Substitutions in a nanobody against a Lactococcus bacteriocin immunity protein

The target is a bacteriocin immunity protein from Lactococcus.

Target sequence: MDDKSKELYNMLDSAYNDPEIKGEKELTDLILSAADKLEKECDYVAVISDLSRGISKYYMSHKILPEKMGNIYDYIKPDVAHHQLDSKLLRDQAVASGLMASSYIF

Starting nanobody, numbered sequentially along the chain: EVQLVESGGGLVQTGGSLRLSCTASGSISSFFLMGWYRQVPGTQYELVAGIFDAGTLVYEDSVKGRFTISRDNAKNTLYLQMNSLKPEDTGMYYCAGVDLHTGKESWGQGTQVTVSS

Here is the predicted structure of the unmutated complex.
Amino acid sequence: MDDKSKELYNMLDSAYNDPEIKGEKELTDLILSAADKLEKECDYVAVISDLSRGISKYYMSHKILPEKMGNIYDYIKPDVAHHQLDSKLLRDQAVASGLMASSYIF
Amino acid sequence: EVQLVESGGGLVQTGGSLRLSCTASGSISSFFLMGWYRQVPGTQYELVAGIFDAGTLVYEDSVKGRFTISRDNAKNTLYLQMNSLKPEDTGMYYCAGVDLHTGKESWGQGTQVTVSS
């Protein structure tokens, strides 16, 4: 794992063990899936995209976000935004997001 | 303290279009979620459309395909393009943002949208 992936993994581990998060199955499942992909697949871009969407979905359902999940969001958002900007040339990004992601709408 | 000011509301006929603008006194990139909320008289506020800082978009079911949210971070402005307007879209529209770390909400004063038959 590179340094960005190691730092994200450490943040995920810290959040998984946090008392505020520990009883929230939706969040612990998101964390475990992301940590597993970082360790096994080393696909940082896919992991941060999944994390960003999962955190947004959790907030929309609960109207709160545990502090360590917010810290993870701050860590990943520059790279998520950069990848979305690179795809912006195609109007298909917004359409694809609406067609392919059940929680997202253009 | 970031202040939000809406503009672009008005009276329009069914099938018409409006573009709402929300200009911030500071950086809109500090908001975790920014969005447009509306209140129809006698109802509670509902989120019409939102954009998360990392780019995730959210739309209320009744506006999908008709409304488009967008932002211009360089101008600190949030937009709502409203097409194919219907009488049920009538209401006061508010721009709002939520701070990630404090959960504090910032709200504009609202702009009236009225859609006539």

All structures and changes in binding described here come from computation, and none has been measured.

The first mutant combines D53F and V58W in the nanobody's CDR2 loop, and it is predicted to diminish binding. In the starting design, binder D53 lies against target K77 and forms a salt bridge with it, while binder V58 rests on target M60. Phenylalanine cannot pair with the lysine's charge, and tryptophan needs much more room than valine. Either could be responsible, but the mutant has no reliable modelled position on the target, and the two effects cannot be separated. The starting design is kept.

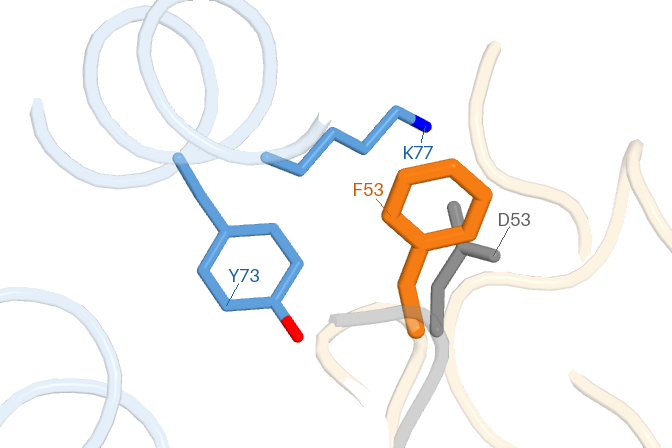
D53F is shown near target Y73 and K77 on the earlier design's pose, with the old side chain gray, the new one orange and the target's residues blue. In every panel, a dashed line is a polar contact in that particular model; the text follows the consensus of the predictions, so the two can differ.

Pairing F52A with D53Y is also predicted to diminish binding. The ring of binder F52 covers target S56, Y59 and M60, a patch that alanine's methyl group is probably too small to fill. Tyrosine at binder position 53 again gives up the charge that pairs with target K77. How this mutant would sit is uncertain, so neither substitution can be blamed alone, and both are dropped.

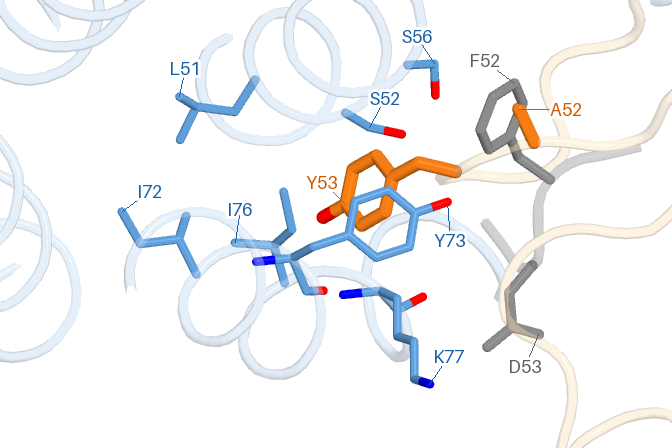
F52A and D53Y are overlaid on the earlier pose, among target residues including S52, S56, Y73 and K77.

The single substitution D99R, in CDR3, is predicted to boost binding. Neither the aspartate nor the arginine keeps a consistent contact with the target, so direct contacts do not explain the gain. Reversing the charge might alter the loop's shape or its longer-range attraction to the target, though that is conjecture. This mutant becomes the best design so far, and R99 is carried forward.

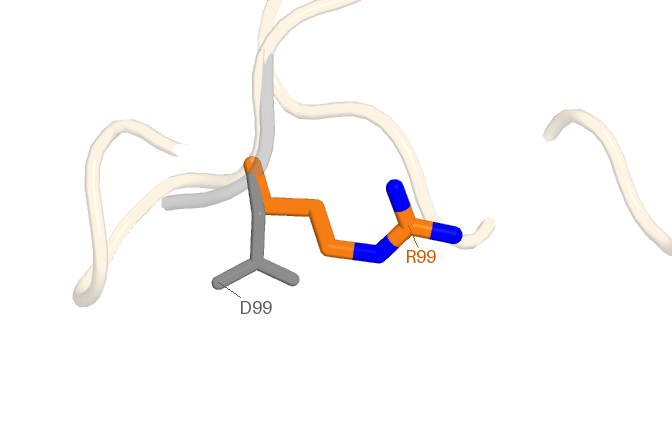
D99R is shown with no target residue close enough to be drawn.

On that background, G55A and L100F together are predicted to diminish binding sharply. Binder G55 makes a backbone hydrogen bond to target Q84, and binder L100 sits against target G70 and Y73. Glycine allows backbone angles that alanine disfavors, so the CDR2 turn may be strained, and a rigid phenyl ring may not fit where leucine does. With no dependable structure for the mutant complex, both explanations remain open. Neither substitution is kept.

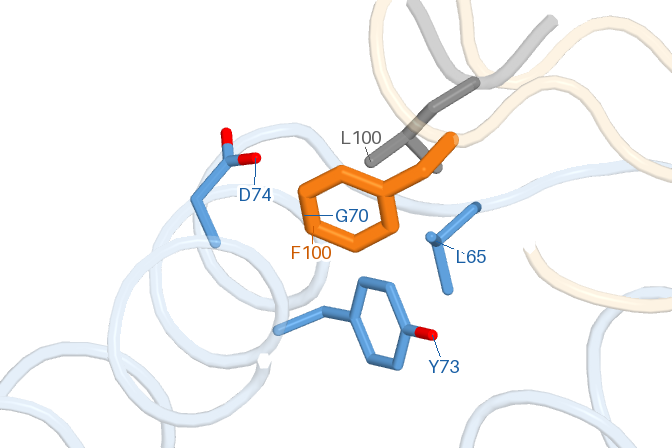
L100F is shown beside target L65, G70, Y73 and D74.

Next come D53S and T56V, which together are predicted to boost binding. At binder position 53, serine loses the salt bridge and only grazes target Y73 and K77. At binder position 56, threonine touched target S56, whereas valine lies against both S56 and R53 of the target. Valine is close to threonine in shape but has a methyl in place of the hydroxyl, which may suit the nonpolar stem of the arginine. The gain belongs to the pair, although it does show that the modelled interface can do without the salt bridge. Both substitutions join R99 in the best design so far.

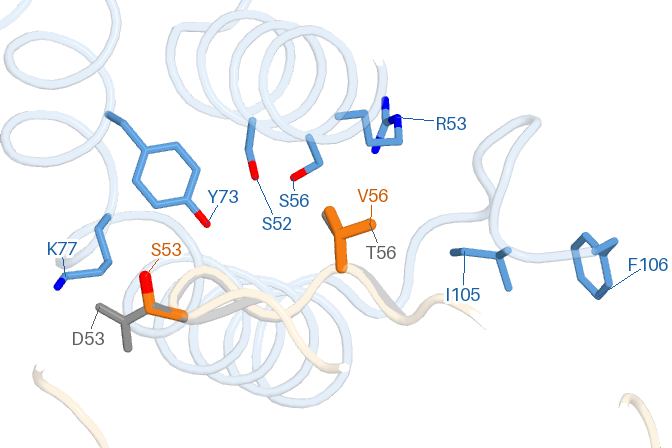
T56V and D53S appear with target residues including S52, R53, S56, Y73 and K77.

With S29G in CDR1, predicted binding is essentially unchanged. Serine and glycine alike only brush target K77, which suggests that the serine side chain contributes little. Elsewhere, binder A54 loses its contact with that lysine, at no evident net cost. The best design so far keeps S29.

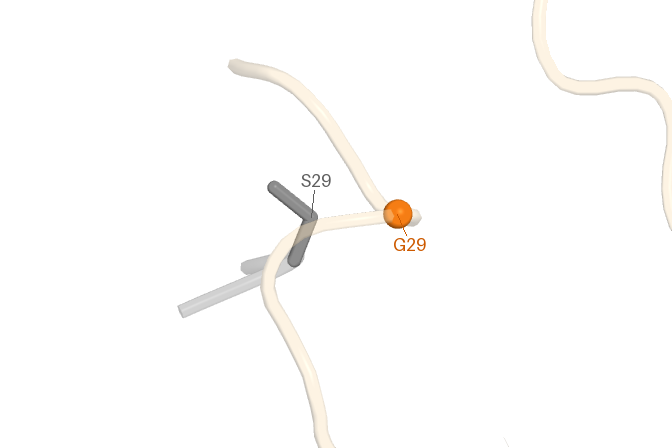
S29G is shown with no target residue within drawing distance.

S53W is predicted to diminish binding greatly. The binder's serine makes only glancing contact with target Y73 and K77, but a light contact need not mean that there is space to fill. The tryptophan mutant cannot be placed with confidence, and its large indole may crowd the target or distort CDR2. That would fit the earlier losses with phenylalanine and tyrosine here, although each came with a second substitution. Serine stays.

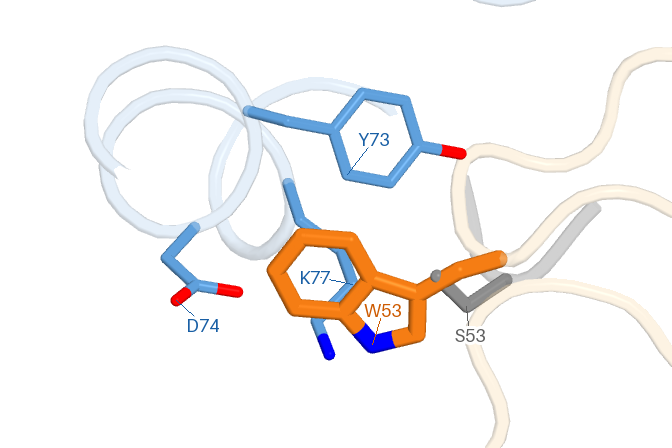
S53W is laid onto the earlier pose next to target Y73, D74 and K77.

Shortening a CDR3 side chain with L100A is predicted to diminish binding by a wide margin. Leucine rests on target G70 and Y73, while alanine loses both contacts and just reaches target L65. Binder F32 gains a contact with target I55, which does not make up the difference. A glycine in a helix, such as target G70, leaves a shallow hollow, and leucine probably fills it in a way that alanine cannot. L100 is retained.

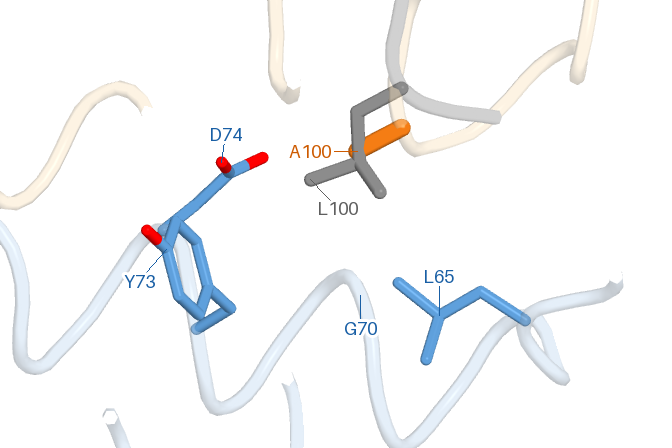
L100A is shown with target L65, G70, Y73 and D74.

F52Y adds only a hydroxyl group, and it is predicted to diminish binding severely. The binder's phenylalanine lies across target S56, Y59 and M60, but the tyrosine version finds no well-defined position. A likely reading is that the tip of the ring has no spare room, or that a hydroxyl would be buried there without a hydrogen-bond partner. The substitution is discarded.

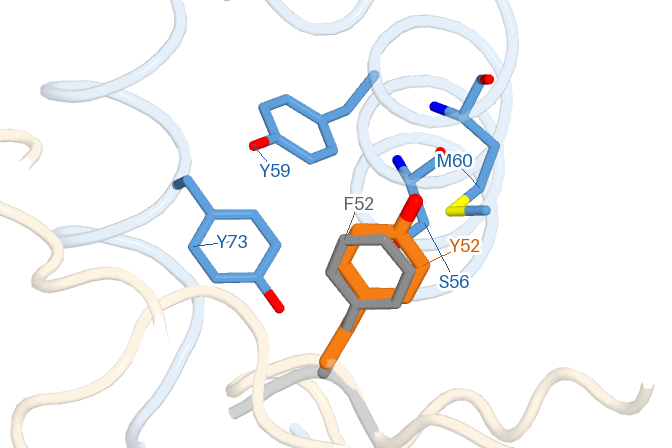
F52Y is superimposed on the earlier pose with target S56, Y59, M60 and Y73.

A mutant carrying S29R and S53I is predicted to diminish binding substantially. Beforehand, both binder serines lightly touch target K77, and S53 also skims target Y73. In the mutant, the nanobody sits differently: its R29 has no lasting contact, and its I53 lies on target M60. That new hydrophobic contact belongs to a rearranged complex, so it should not be read as an addition to the old interface. One or both larger side chains may disfavor the original arrangement, and both serines are kept.

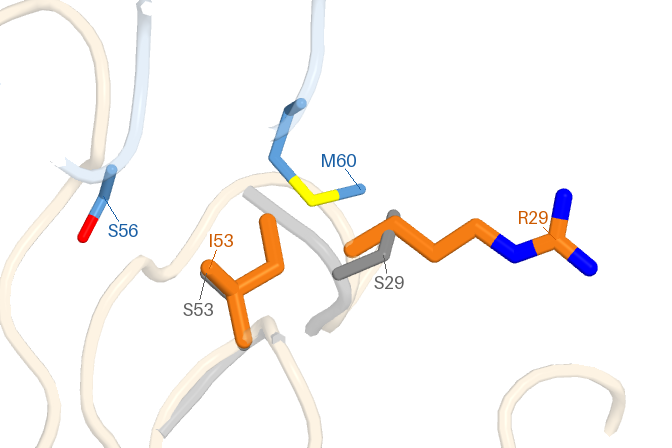
S53I and S29R are shown with target S56 and M60, with the old binder laid onto the new pose.

Exchanging leucine for its isomer, L100I, is predicted to diminish binding strongly. Leucine's fit against target G70 and Y73 gives way to a complex with no clear geometry. Isoleucine is equally large and similarly hydrophobic, but it branches one carbon nearer the backbone. Taken with the alanine result, this suggests that the site needs leucine's particular reach and shape, and leucine remains in place.

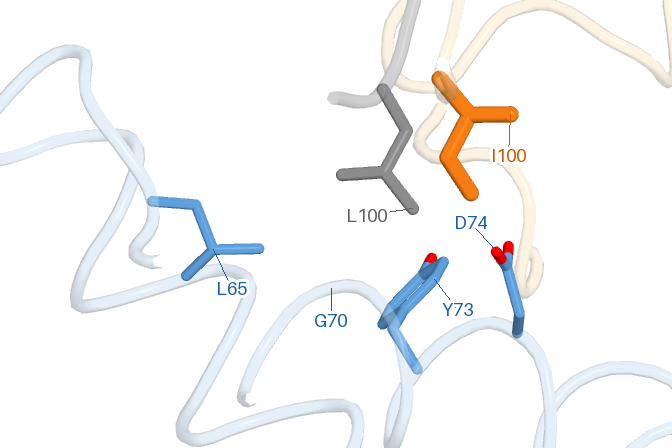
L100I is overlaid on the earlier pose beside target L65, G70, Y73 and D74.

In CDR1, F32H is predicted to diminish binding greatly. Binder F32 nestles among target Y59, L65 and Y73, a largely hydrophobic group of side chains. Histidine keeps a flat ring but is smaller and more polar, so burying it there probably costs more and returns less. The mutant gives no trustworthy structure to confirm this, and it is set aside.

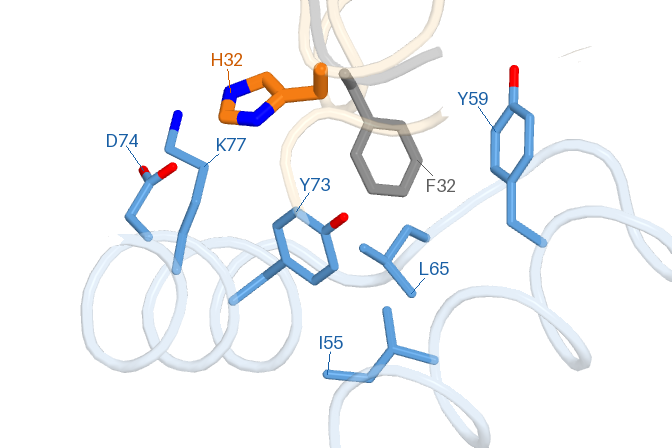
F32H is placed on the earlier pose among target residues including I55, Y59, L65 and Y73.

Together, F32V and V56D are predicted to diminish binding steeply. The first removes the ring that meets target Y59, L65 and Y73, and the second puts a charge where valine lay against target R53 and S56. An aspartate might seem a natural partner for that arginine, but no settled complex emerges to support such a pairing. Lost hydrophobic contact at either site could account for the result, and neither change is adopted.

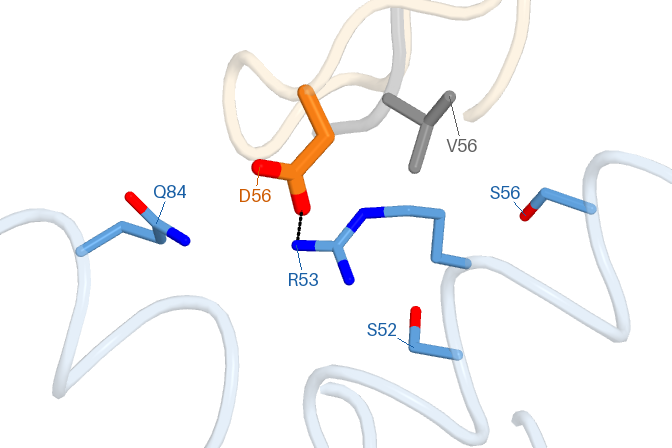
V56D is shown with target S52, R53, S56 and Q84.

F52I, made alone, is predicted to diminish binding drastically. The side chain stays hydrophobic, yet the phenylalanine's contacts with target S56, Y59 and M60 are not replaced by any reliable arrangement. A short, branched chain probably cannot cover the same surface as a flat ring. Since tyrosine also fares badly, this position appears to need both the shape of a phenyl ring and its bare tip. The binder keeps F52.

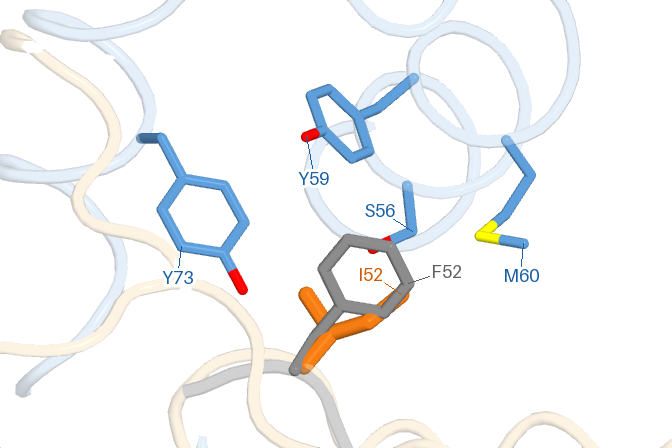
F52I is laid onto the earlier pose near target S56, Y59, M60 and Y73.

The combination of F52E and L100F is predicted to diminish binding heavily. Glutamate brings a negative charge to the place where phenylalanine met target S56, Y59 and M60, none of which can neutralize it. Meanwhile, a bulkier ring replaces the leucine on target G70 and Y73. The mutant's placement is unresolved, and it is not carried forward. L100F has now appeared in two poor mutants, but always with a partner, so its own effect is unknown.

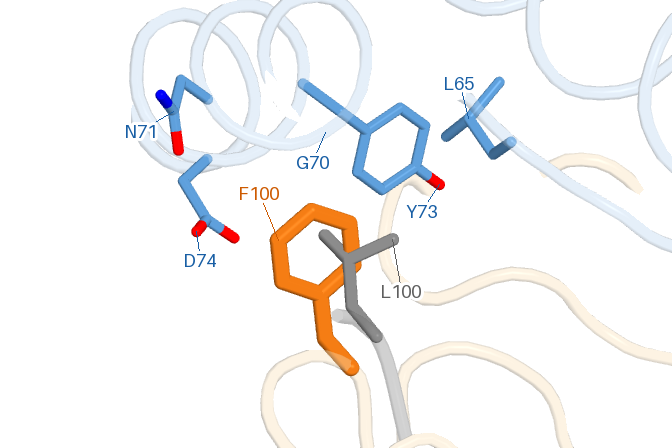
L100F is superimposed on the earlier pose with target L65, G70, N71, Y73 and D74.

On its own, F32V is predicted to diminish binding sharply. Valine is nonpolar but probably too short to span target Y59, L65 and Y73 as phenylalanine does, and no convincing bound arrangement is found. This substitution is therefore enough to produce a large loss without V56D, whose separate effect remains untested. Binder F32 stays.

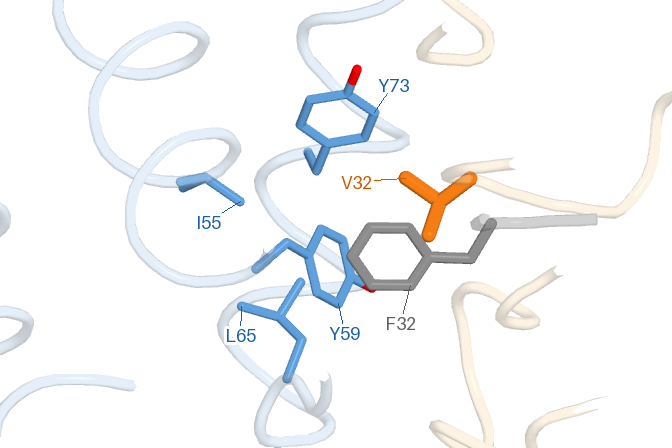
F32V is shown among target I55, Y59, L65 and Y73.

Changing two rings at once, with F32W and F52H, is predicted to diminish binding severely. Both binder phenylalanines lean on target Y59, with F32 also meeting target L65 and Y73, and F52 meeting target S56 and M60. Tryptophan may be too large for the first site and histidine too polar for the second. The complex is too uncertain to show either effect, and both substitutions are left out.

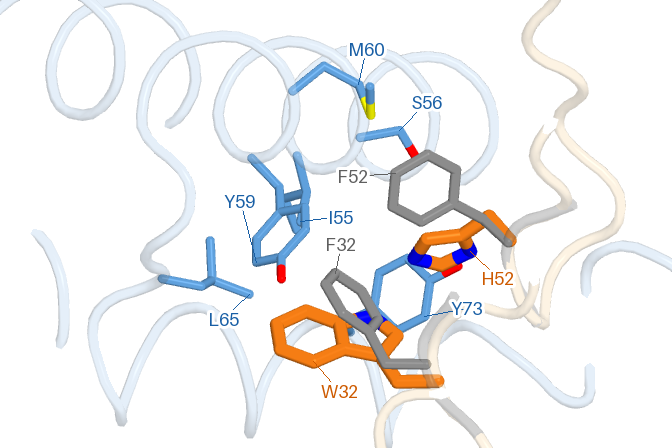
F32W and F52H are overlaid on the earlier pose with target I55, S56, Y59, M60, L65 and Y73.

A54K, in CDR2, is predicted to diminish binding by a large amount. Binder A54 makes a backbone hydrogen bond to target Y73 and tucks against target Y73 and K77. A long, positively charged lysine could crowd this spot, disturb the hydrogen bond or be repelled by target K77. These are inferences, since the mutant takes up no dependable position, and alanine is kept.

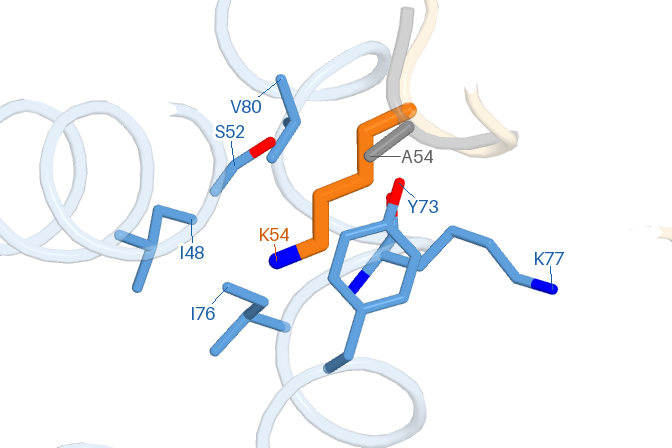
A54K is placed on the earlier pose among target residues including Y73, I76, K77 and V80.

The best design overall carries D53S, T56V and D99R. Together they are predicted to boost binding greatly over the starting nanobody, and the interface is modelled with confidence.

Final sequence: EVQLVESGGGLVQTGGSLRLSCTASGSISSFFLMGWYRQVPGTQYELVAGIFSAGVLVYEDSVKGRFTISRDNAKNTLYLQMNSLKPEDTGMYYCAGVRLHTGKESWGQGTQVTVSS

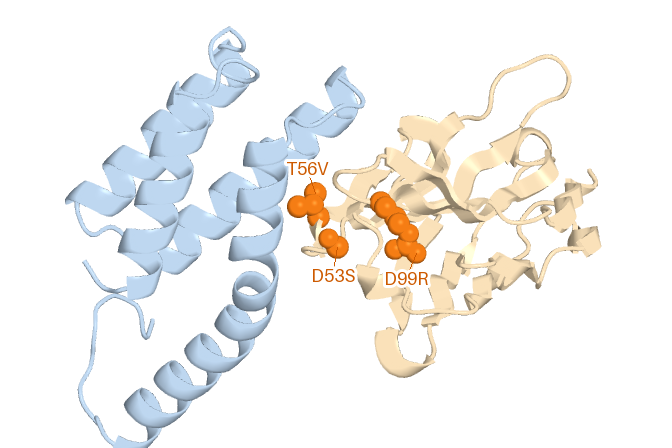
The whole final complex is shown with the target pale blue, the binder pale orange and the side chains changed by D53S, T56V and D99R as orange spheres.

The predictions favor a binder that lays closely fitting hydrophobic side chains on this mostly helical surface. Binder F32 meets target Y59, L65 and Y73, binder F52 covers target S56, Y59 and M60, and binder L100 sits on target G70 and Y73. Every mutant altering one of these three fares worse, even with changes as mild as F52Y or L100I. Around them, binder L33 touches target Y59, binder L47 and V58 touch target M60, and binder H101 lies on target G70 and N71 while hydrogen bonding to target D74, though none of these supporting positions is tested alone.

In the binder's CDR2, the predictions favor a small alanine at position 54, with its backbone hydrogen bond to target Y73, and serine at 53 paired with valine at 56. A salt bridge to target K77 appears dispensable. Arginine is preferred to aspartate at binder position 99, for reasons the contacts do not reveal. The changes to avoid, by these predictions, are bulky side chains at binder positions 53 and 54, and smaller, more polar or differently branched ones at 32, 52 and 100.